# Side-chain substitutions in a minibinder for a nuclear transport factor 2 family protein

The target is a nuclear transport factor 2 family protein from Hyphomicrobiales.

Target sequence: MPSDPVWTLERSFWLEGASFYDAHLHAGAVMIFPHMGTLDRISIIESLAAASRWTEVEMEERHTAAADHTIVLTYLAVAHRDTDPPYRAFCSSTYVRTGDDWMMLAHQQTPQD

Starting binder sequence: MSNSFFDRNIKRMTPEAKRLAKENGIDPKEIIRLMVQSPNAKELEAKTPDGVVIITRKRKGDRFFLTFKRLK

Predicted starting complex, target first:
Amino acid sequence: MPSDPVWTLERSFWLEGASFYDAHLHAGAVMIFPHMGTLDRISIIESLAAASRWTEVEMEERHTAAADHTIVLTYLAVAHRDTDPPYRAFCSSTYVRTGDDWMMLAHQQTPQD
Amino acid sequence: MSNSFFDRNIKRMTPEAKRLAKENGIDPKEIIRLMVQSPNAKELEAKTPDGVVIITRKRKGDRFFLTFKRLK
Repeated sequence: MPSDPVWTLERSFWLEGASFYDAHLHAGAVMIFPHMGTLDRISIIESLAAASRWTEVEMEERHTAAADHTIVLTYLAVAHRDTDPPYRAFCSSTYVRTGDDWMMLAHQQTPQD
Repeated sequence: MSNSFFDRNIKRMTPEAKRLAKENGIDPKEIIRLMVQSPNAKELEAKTPDGVVIITRKRKGDRFFLTFKRLK
């Protein structure tokens, strides 16, 4: 599927650490997280020091929207960290094509409650 | 080691929140860690030598207005 590479990247953004982020975040990337508000690229990477990475993530209710050189993913994330209760959030991510690579430009999480 | 993410978010704590954290033996950095670790939690649980302290955010907005309730 044409969108399979970006879904693989999306999963990696949940599970992987700073080197993955540094390699796949667009220069102008922004993310919105609960409590924290909007983080720019530097803040996104720095925030990884605040918590352990998710050990598992399921992405349910997947949708893909596409335009020139742009893919938007939406899904319901169900993420797990060892003994913590599952984290459930509606998510969107925007990827832009840069050469042969997709780079994440934007990500937002809205907790399901 | 200095991390500007922590510094910026600790600055969002009100002076009262910082004093209450100190009174309960809780590092402000730990409060930021708990927020990132448990993004959907309505109550944060901080473990201290004297037991668990429940931390709750009182208001939405730019600042962190926090309450602290000790459980044992």

All structures and outcomes described here are computed predictions, not experimental measurements.

## 1. Candidate N9Y

With N9Y, predicted binding is sharply reduced. Binder Asn9, in the first helix, only grazes target Met36, yet tyrosine there leaves the model unable to place the binder reliably. The ring may need more room than the site offers. The starting design remains the current lead.

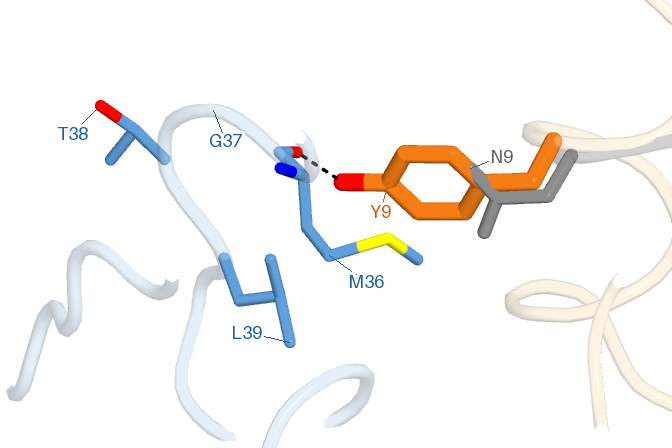
N9Y near target Met36, Gly37, Thr38 and Leu39, with the old side chain gray, the new one orange and target residues blue. In every panel, a dashed line is a polar contact in that particular model; the text goes by what most predictions agree on, which may be fewer bonds.

## 2. Candidate F5L

F5L is strongly disfavored by the calculation. Binder Phe5, also in the first helix, rests against target Met36, Leu39, Glu46 and Ser47, and its backbone hydrogen-bonds to Glu46. Leucine yields no dependable pose, suggesting that a smaller hydrophobic group cannot cover this patch as the flat ring does.

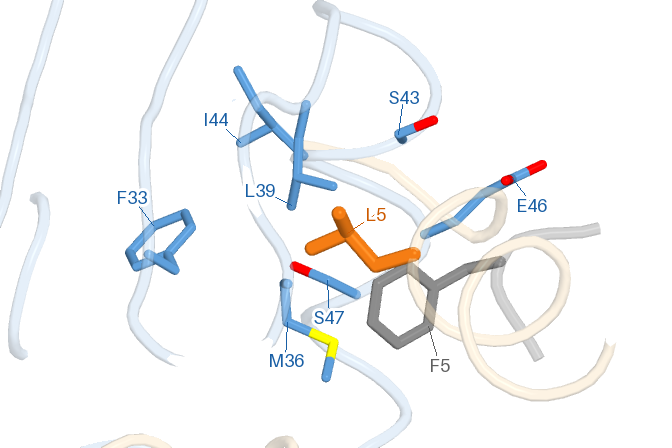
F5L overlaid on the earlier pose, near target Met36, Leu39, Glu46 and Ser47.

## 3. Candidate N3Y

N3Y comes out far behind in the prediction. Binder Asn3, in the loop before the first helix, lies against target Glu46 and hydrogen-bonds to its backbone. With tyrosine, the binder's position becomes uncertain, perhaps because the long ring cannot reproduce the amide's short-range bond.

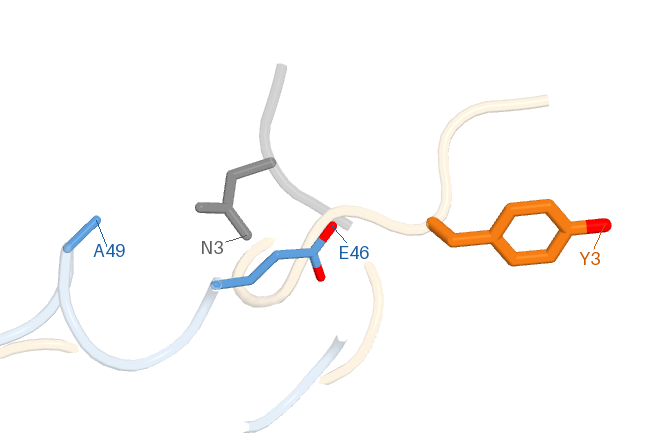
N3Y overlaid on the earlier pose, near target Glu46 and Ala49.

## 4. Candidate Q37Y

The modelled interface deteriorates severely with Q37Y. In the binder's third helix, Gln37 contacts target Ala51 and Arg81 and hydrogen-bonds to Arg81 through its backbone. The tyrosine variant has no well-defined placement. A rigid ring probably fits poorly where a slender, flexible side chain lay.

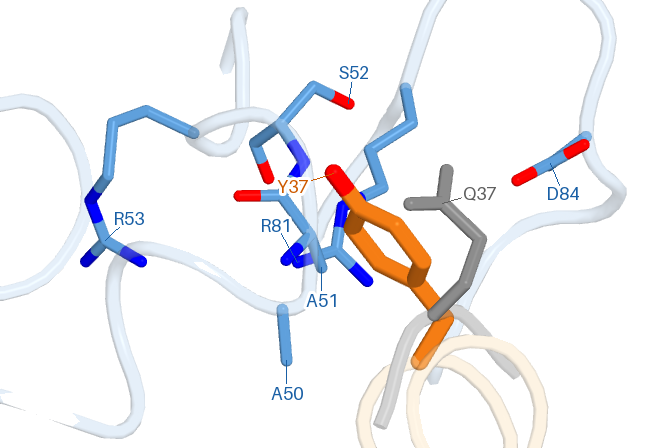
Q37Y overlaid on the earlier pose, near target Ala50, Ala51, Arg53 and Arg81.

## 5. Candidate P39L

P39L greatly reduces predicted binding. Binder Pro39, in the loop after the third helix, nestles against target Pro34, Trp54 and Tyr87, with a backbone hydrogen bond to His35. Leucine gives no trustworthy complex. Proline's compact ring likely suits these aromatic neighbors while also restraining the loop.

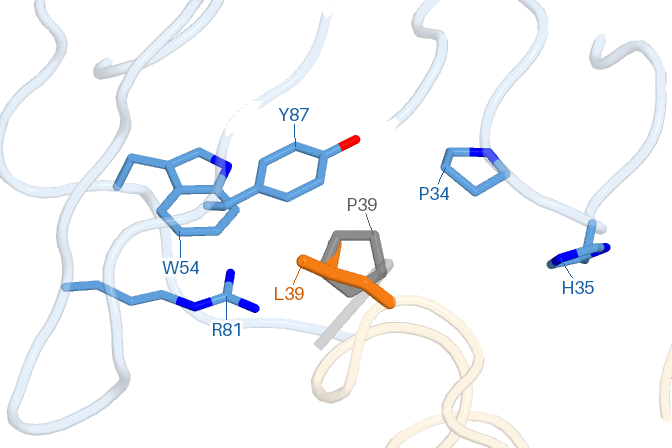
P39L near target Pro34, His35, Trp54 and Tyr87.

## 6. Candidate S4N

S4N leaves predicted binding essentially unchanged. Binder Ser4, in the first helix, hydrogen-bonds to target Glu46, whereas asparagine makes no lasting contact. Elsewhere, binder Phe6 gains contact with target Ser47, and binder Arg33 bonds to the backbone of target Glu46, possibly offsetting the loss. The substitution is not kept.

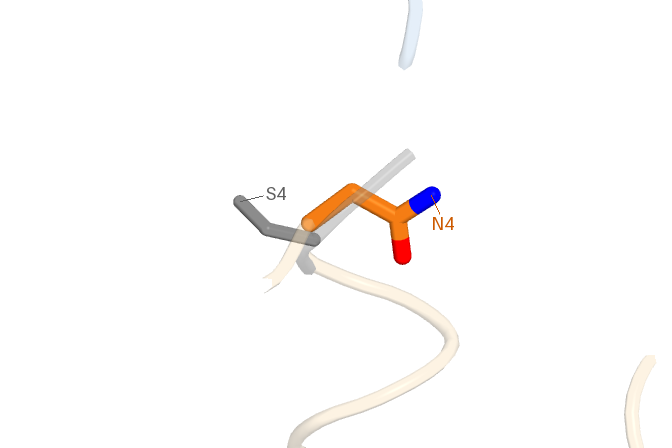
S4N with the old binder overlaid on the new pose, and no target residue close enough to draw.

## 7. Candidate F5W, R33S, S38Y, P39L

Together, F5W, R33S, S38Y and P39L are heavily disfavored by the calculation, and no reliable pose emerges. Besides altering binder Phe5 and Pro39, the set replaces helical Arg33, which brushes target Ala50, and loop residue Ser38, which brushes target His35 and Arg81. P39L alone already produces such a setback, so the other substitutions cannot be judged.

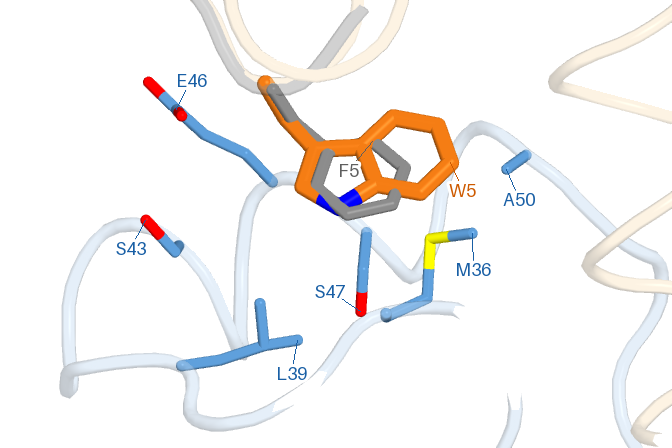
F5W overlaid on the earlier pose, near target Met36, Leu39, Glu46 and Ser47.

## 8. Candidate F5N

Predicted binding is much reduced by F5N. Asparagine replaces the binder ring lying on target Met36 and Leu39, and the model finds no settled arrangement. A small polar amide presumably covers these nonpolar side chains poorly.

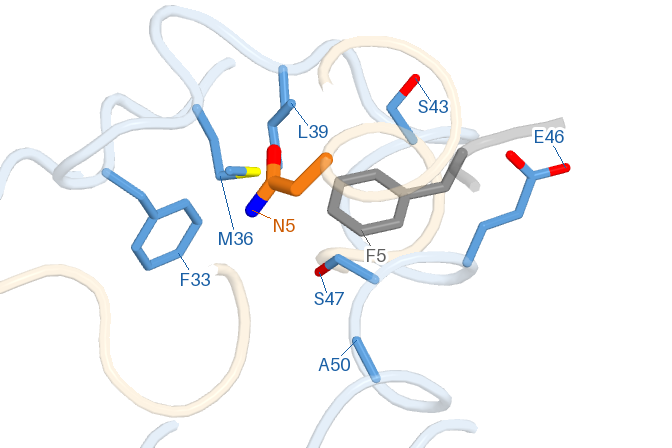
F5N overlaid on the earlier pose, near target Phe33, Met36, Leu39 and Glu46.

## 9. Candidate N3Q, F5H, N9T, Q37H

The combination of N3Q, F5H, N9T and Q37H comes out far behind in the prediction. It changes the binder residues facing target Glu46, the Met36 and Leu39 patch, and Ala51 and Arg81 all at once. The resulting pose is too uncertain to interpret, and no single substitution can be blamed.

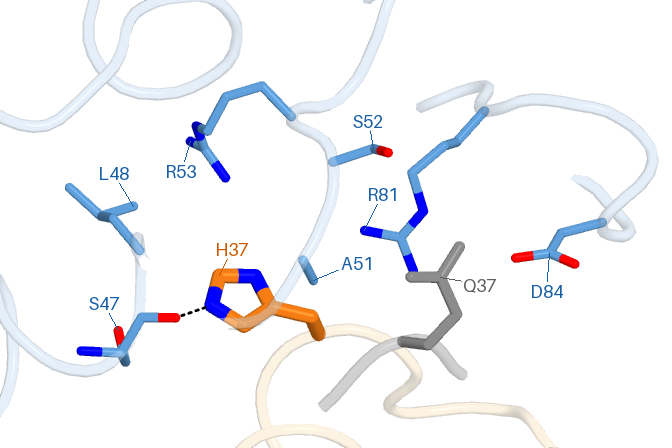
Q37H near target Ser47, Leu48, Ala51, Arg53 and Arg81.

## 10. Candidate F5V

With F5V, the modelled interface deteriorates drastically, leaving no credible pose. Valine is nonpolar but short, and probably cannot span target Met36, Leu39, Glu46 and Ser47 as binder Phe5 does. Alongside the leucine result, this suggests that size and shape matter as well as hydrophobicity.

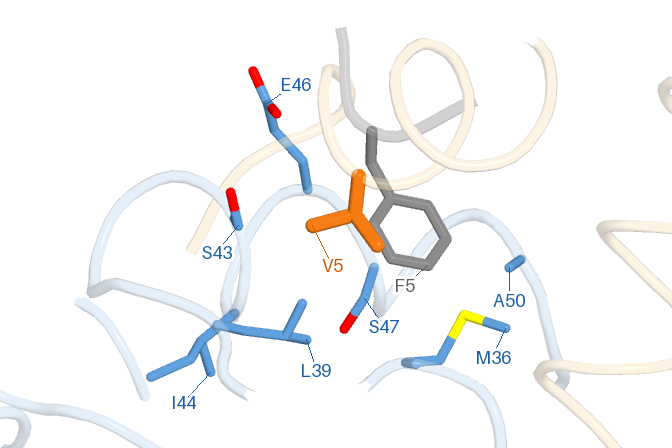
F5V overlaid on the earlier pose, near target Met36, Leu39, Glu46 and Ser47.

## 11. Candidate P39E

The calculation strongly disfavors P39E. The fit of binder Pro39 against target Pro34, Trp54 and Tyr87 gives way to an unresolved placement. Glutamate frees the backbone and brings charge to a largely nonpolar site, and either could be costly.

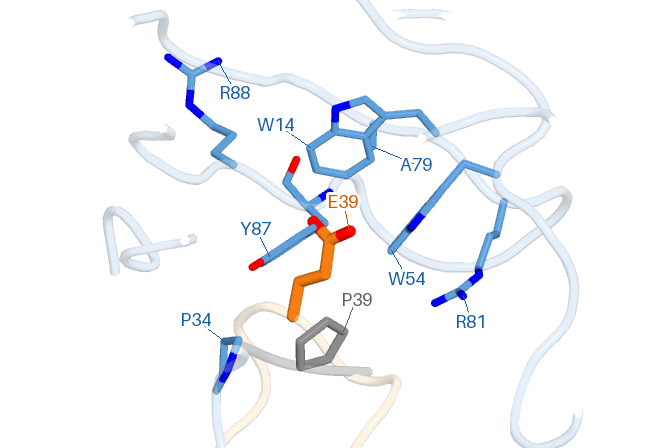
P39E overlaid on the earlier pose, near target Pro34, Trp54, Arg81 and Tyr87.

## 12. Candidate P39H

P39H also reduces predicted binding steeply. Histidine could in principle stack with target Trp54 or Tyr87, but no convincing pose results. Since aliphatic, acidic and aromatic replacements all fare badly, proline's particular shape or backbone restraint is the likely requirement.

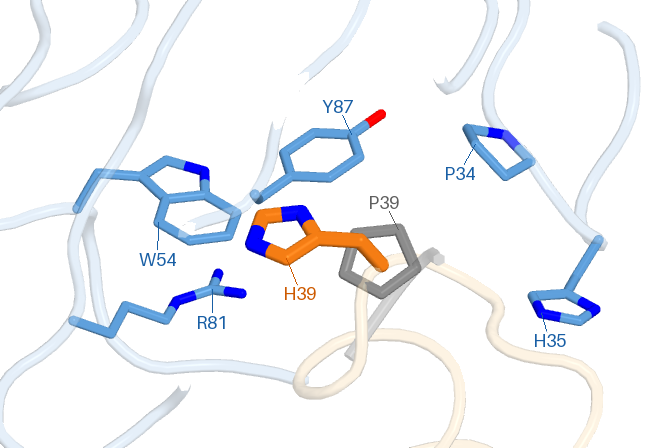
P39H overlaid on the earlier pose, near target Pro34, His35, Trp54 and Tyr87.

## 13. Candidate Q37I

Q37I comes out behind in the prediction. Binder Ile37 keeps the backbone bond to target Arg81 and the contact with Ala51, but leans on Ala50 instead of Arg81. Binder Arg12 also loses its bond to the backbone of target His35. Like tyrosine, branched isoleucine may lack the flexible polar reach this site suits. The starting design is still the current lead.

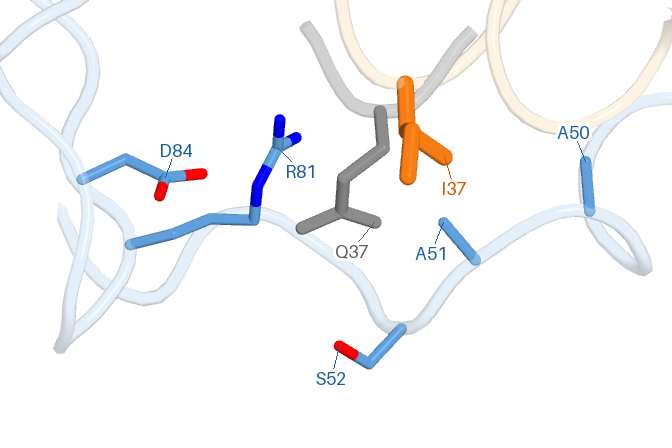
Q37I near target Ala50, Ala51 and Arg81.

## 14. Candidate R33G

The modelled interface improves with R33G. Binder Arg33 only skims target Ala50, and glycine likewise only skims Ser47 and Ala50. The gains lie with its neighbors: binder Leu34 now meets target Ala50, binder Val36 meets target Leu39, and binder Gln37 meets target Leu48. Removing the long side chain may let the third helix settle closer, despite glycine's low helix propensity. This candidate becomes the current lead.

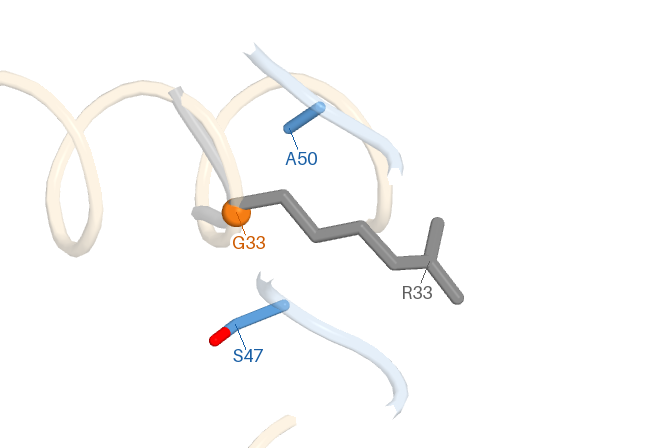
R33G with the old binder overlaid on the new pose, near target Ser47 and Ala50.

## 15. Candidate R59I

R59I, added to the current lead, is favored by the calculation. In the binder's second strand, Arg59 lies against target His35 and hydrogen-bonds to it; isoleucine keeps only the packing. Binder Asn40 also loses a bond to the backbone of target Pro85, so the contacts do not explain the gain. Isoleucine's preference for strands may contribute. R59I joins R33G in the current lead.

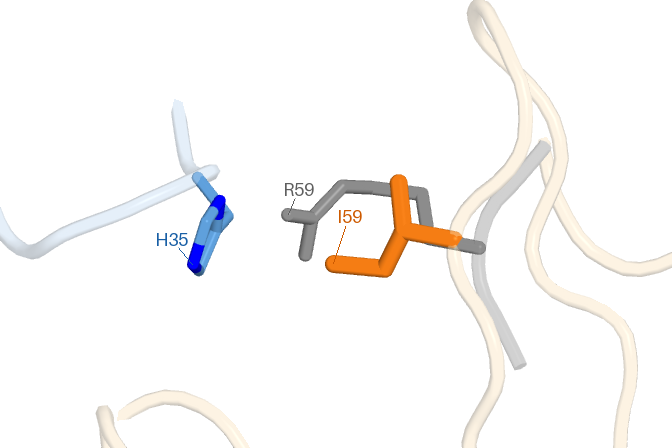
R59I beside target His35.

## 16. Candidate F6Y

F6Y makes no appreciable difference to predicted binding. In the current lead, binder Phe6 lies along target Ser43, Glu46 and Ser47. Tyrosine retains the Ser43 contact and hydrogen-bonds to the Ser47 backbone, but gives up packing on Glu46 and Ser47. The exchange appears roughly even and is not carried forward.

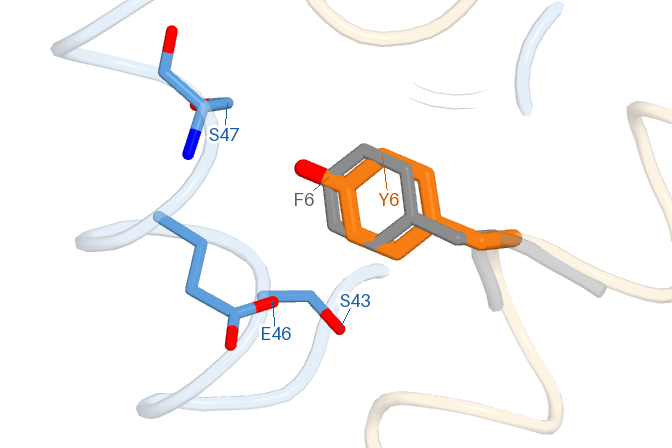
F6Y near target Ser43, Glu46 and Ser47.

## 17. Candidate M1S, F6Y, E30K, I32V

Predicted binding is improved by M1S, F6Y, E30K and I32V together. Binder Tyr6 bonds to the backbone of target Ser47 while touching both Ser43 and Glu46. In the third helix, binder Lys30 rests on target Ala50, which Glu30 only grazed, and binder Val32 remains as marginal to target Met36 as Ile32 was. Binder position 1 makes no persistent contact either way, while binder Asn40 gains contact with target Pro111.

F6Y alone was neutral and the others are not tested singly, so the credit belongs to the set. All four enter the current lead.

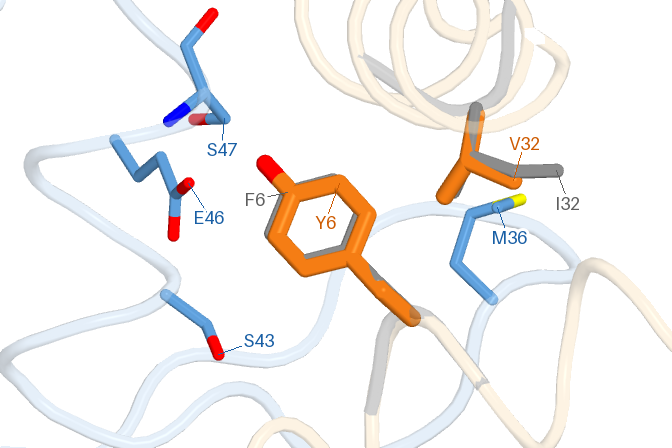
F6Y and I32V near target Met36, Ser43, Glu46 and Ser47.

## The resulting design

Candidate 17 is the best overall, carrying M1S, F6Y, E30K, I32V, R33G and R59I. It comes out far ahead of the starting design in the prediction, with a confidently modelled interface.

Final binder sequence: SSNSFYDRNIKRMTPEAKRLAKENGIDPKKIVGLMVQSPNAKELEAKTPDGVVIITRKIKGDRFFLTFKRLK

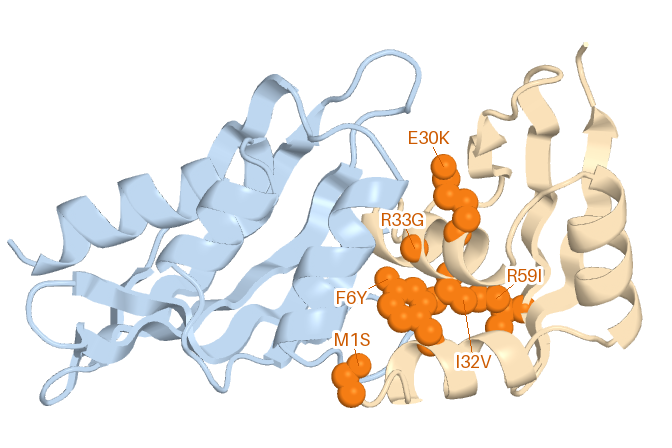
The whole final complex, with the target pale blue, the binder pale orange and side chains that differ from the start as orange spheres.

## What the target wants from a binder

The predictions favor nonpolar cover for target Met36 and Leu39, supplied by binder Phe5 and Val36, with Met35 and Phe64 also on Met36. They favor proline at binder position 39, which ends up against target Phe33, Pro34 and Tyr87, and glutamine at 37, which ends up hydrogen-bonded to target Ser47 and Arg53, its backbone bonded to Arg81.

Polar groups complete the modelled interface. Binder Tyr6, Arg8, Asn9 and Arg12 bond to the backbone of target Ser47, Thr38, Met36 and His35, respectively, and binder Lys29 forms a salt bridge with target Glu46. On the binder, the calculation also prefers glycine to arginine at 33, facing the target helix, and isoleucine to arginine at 59, beside target His35.

The predictions argue against shrinking binder Phe5, replacing Pro39, putting tyrosine at 3, 9 or 37, or putting isoleucine at 37. Here, added bulk or an extra hydrogen bond is a weaker guide than how well the neighboring residues can settle onto the target.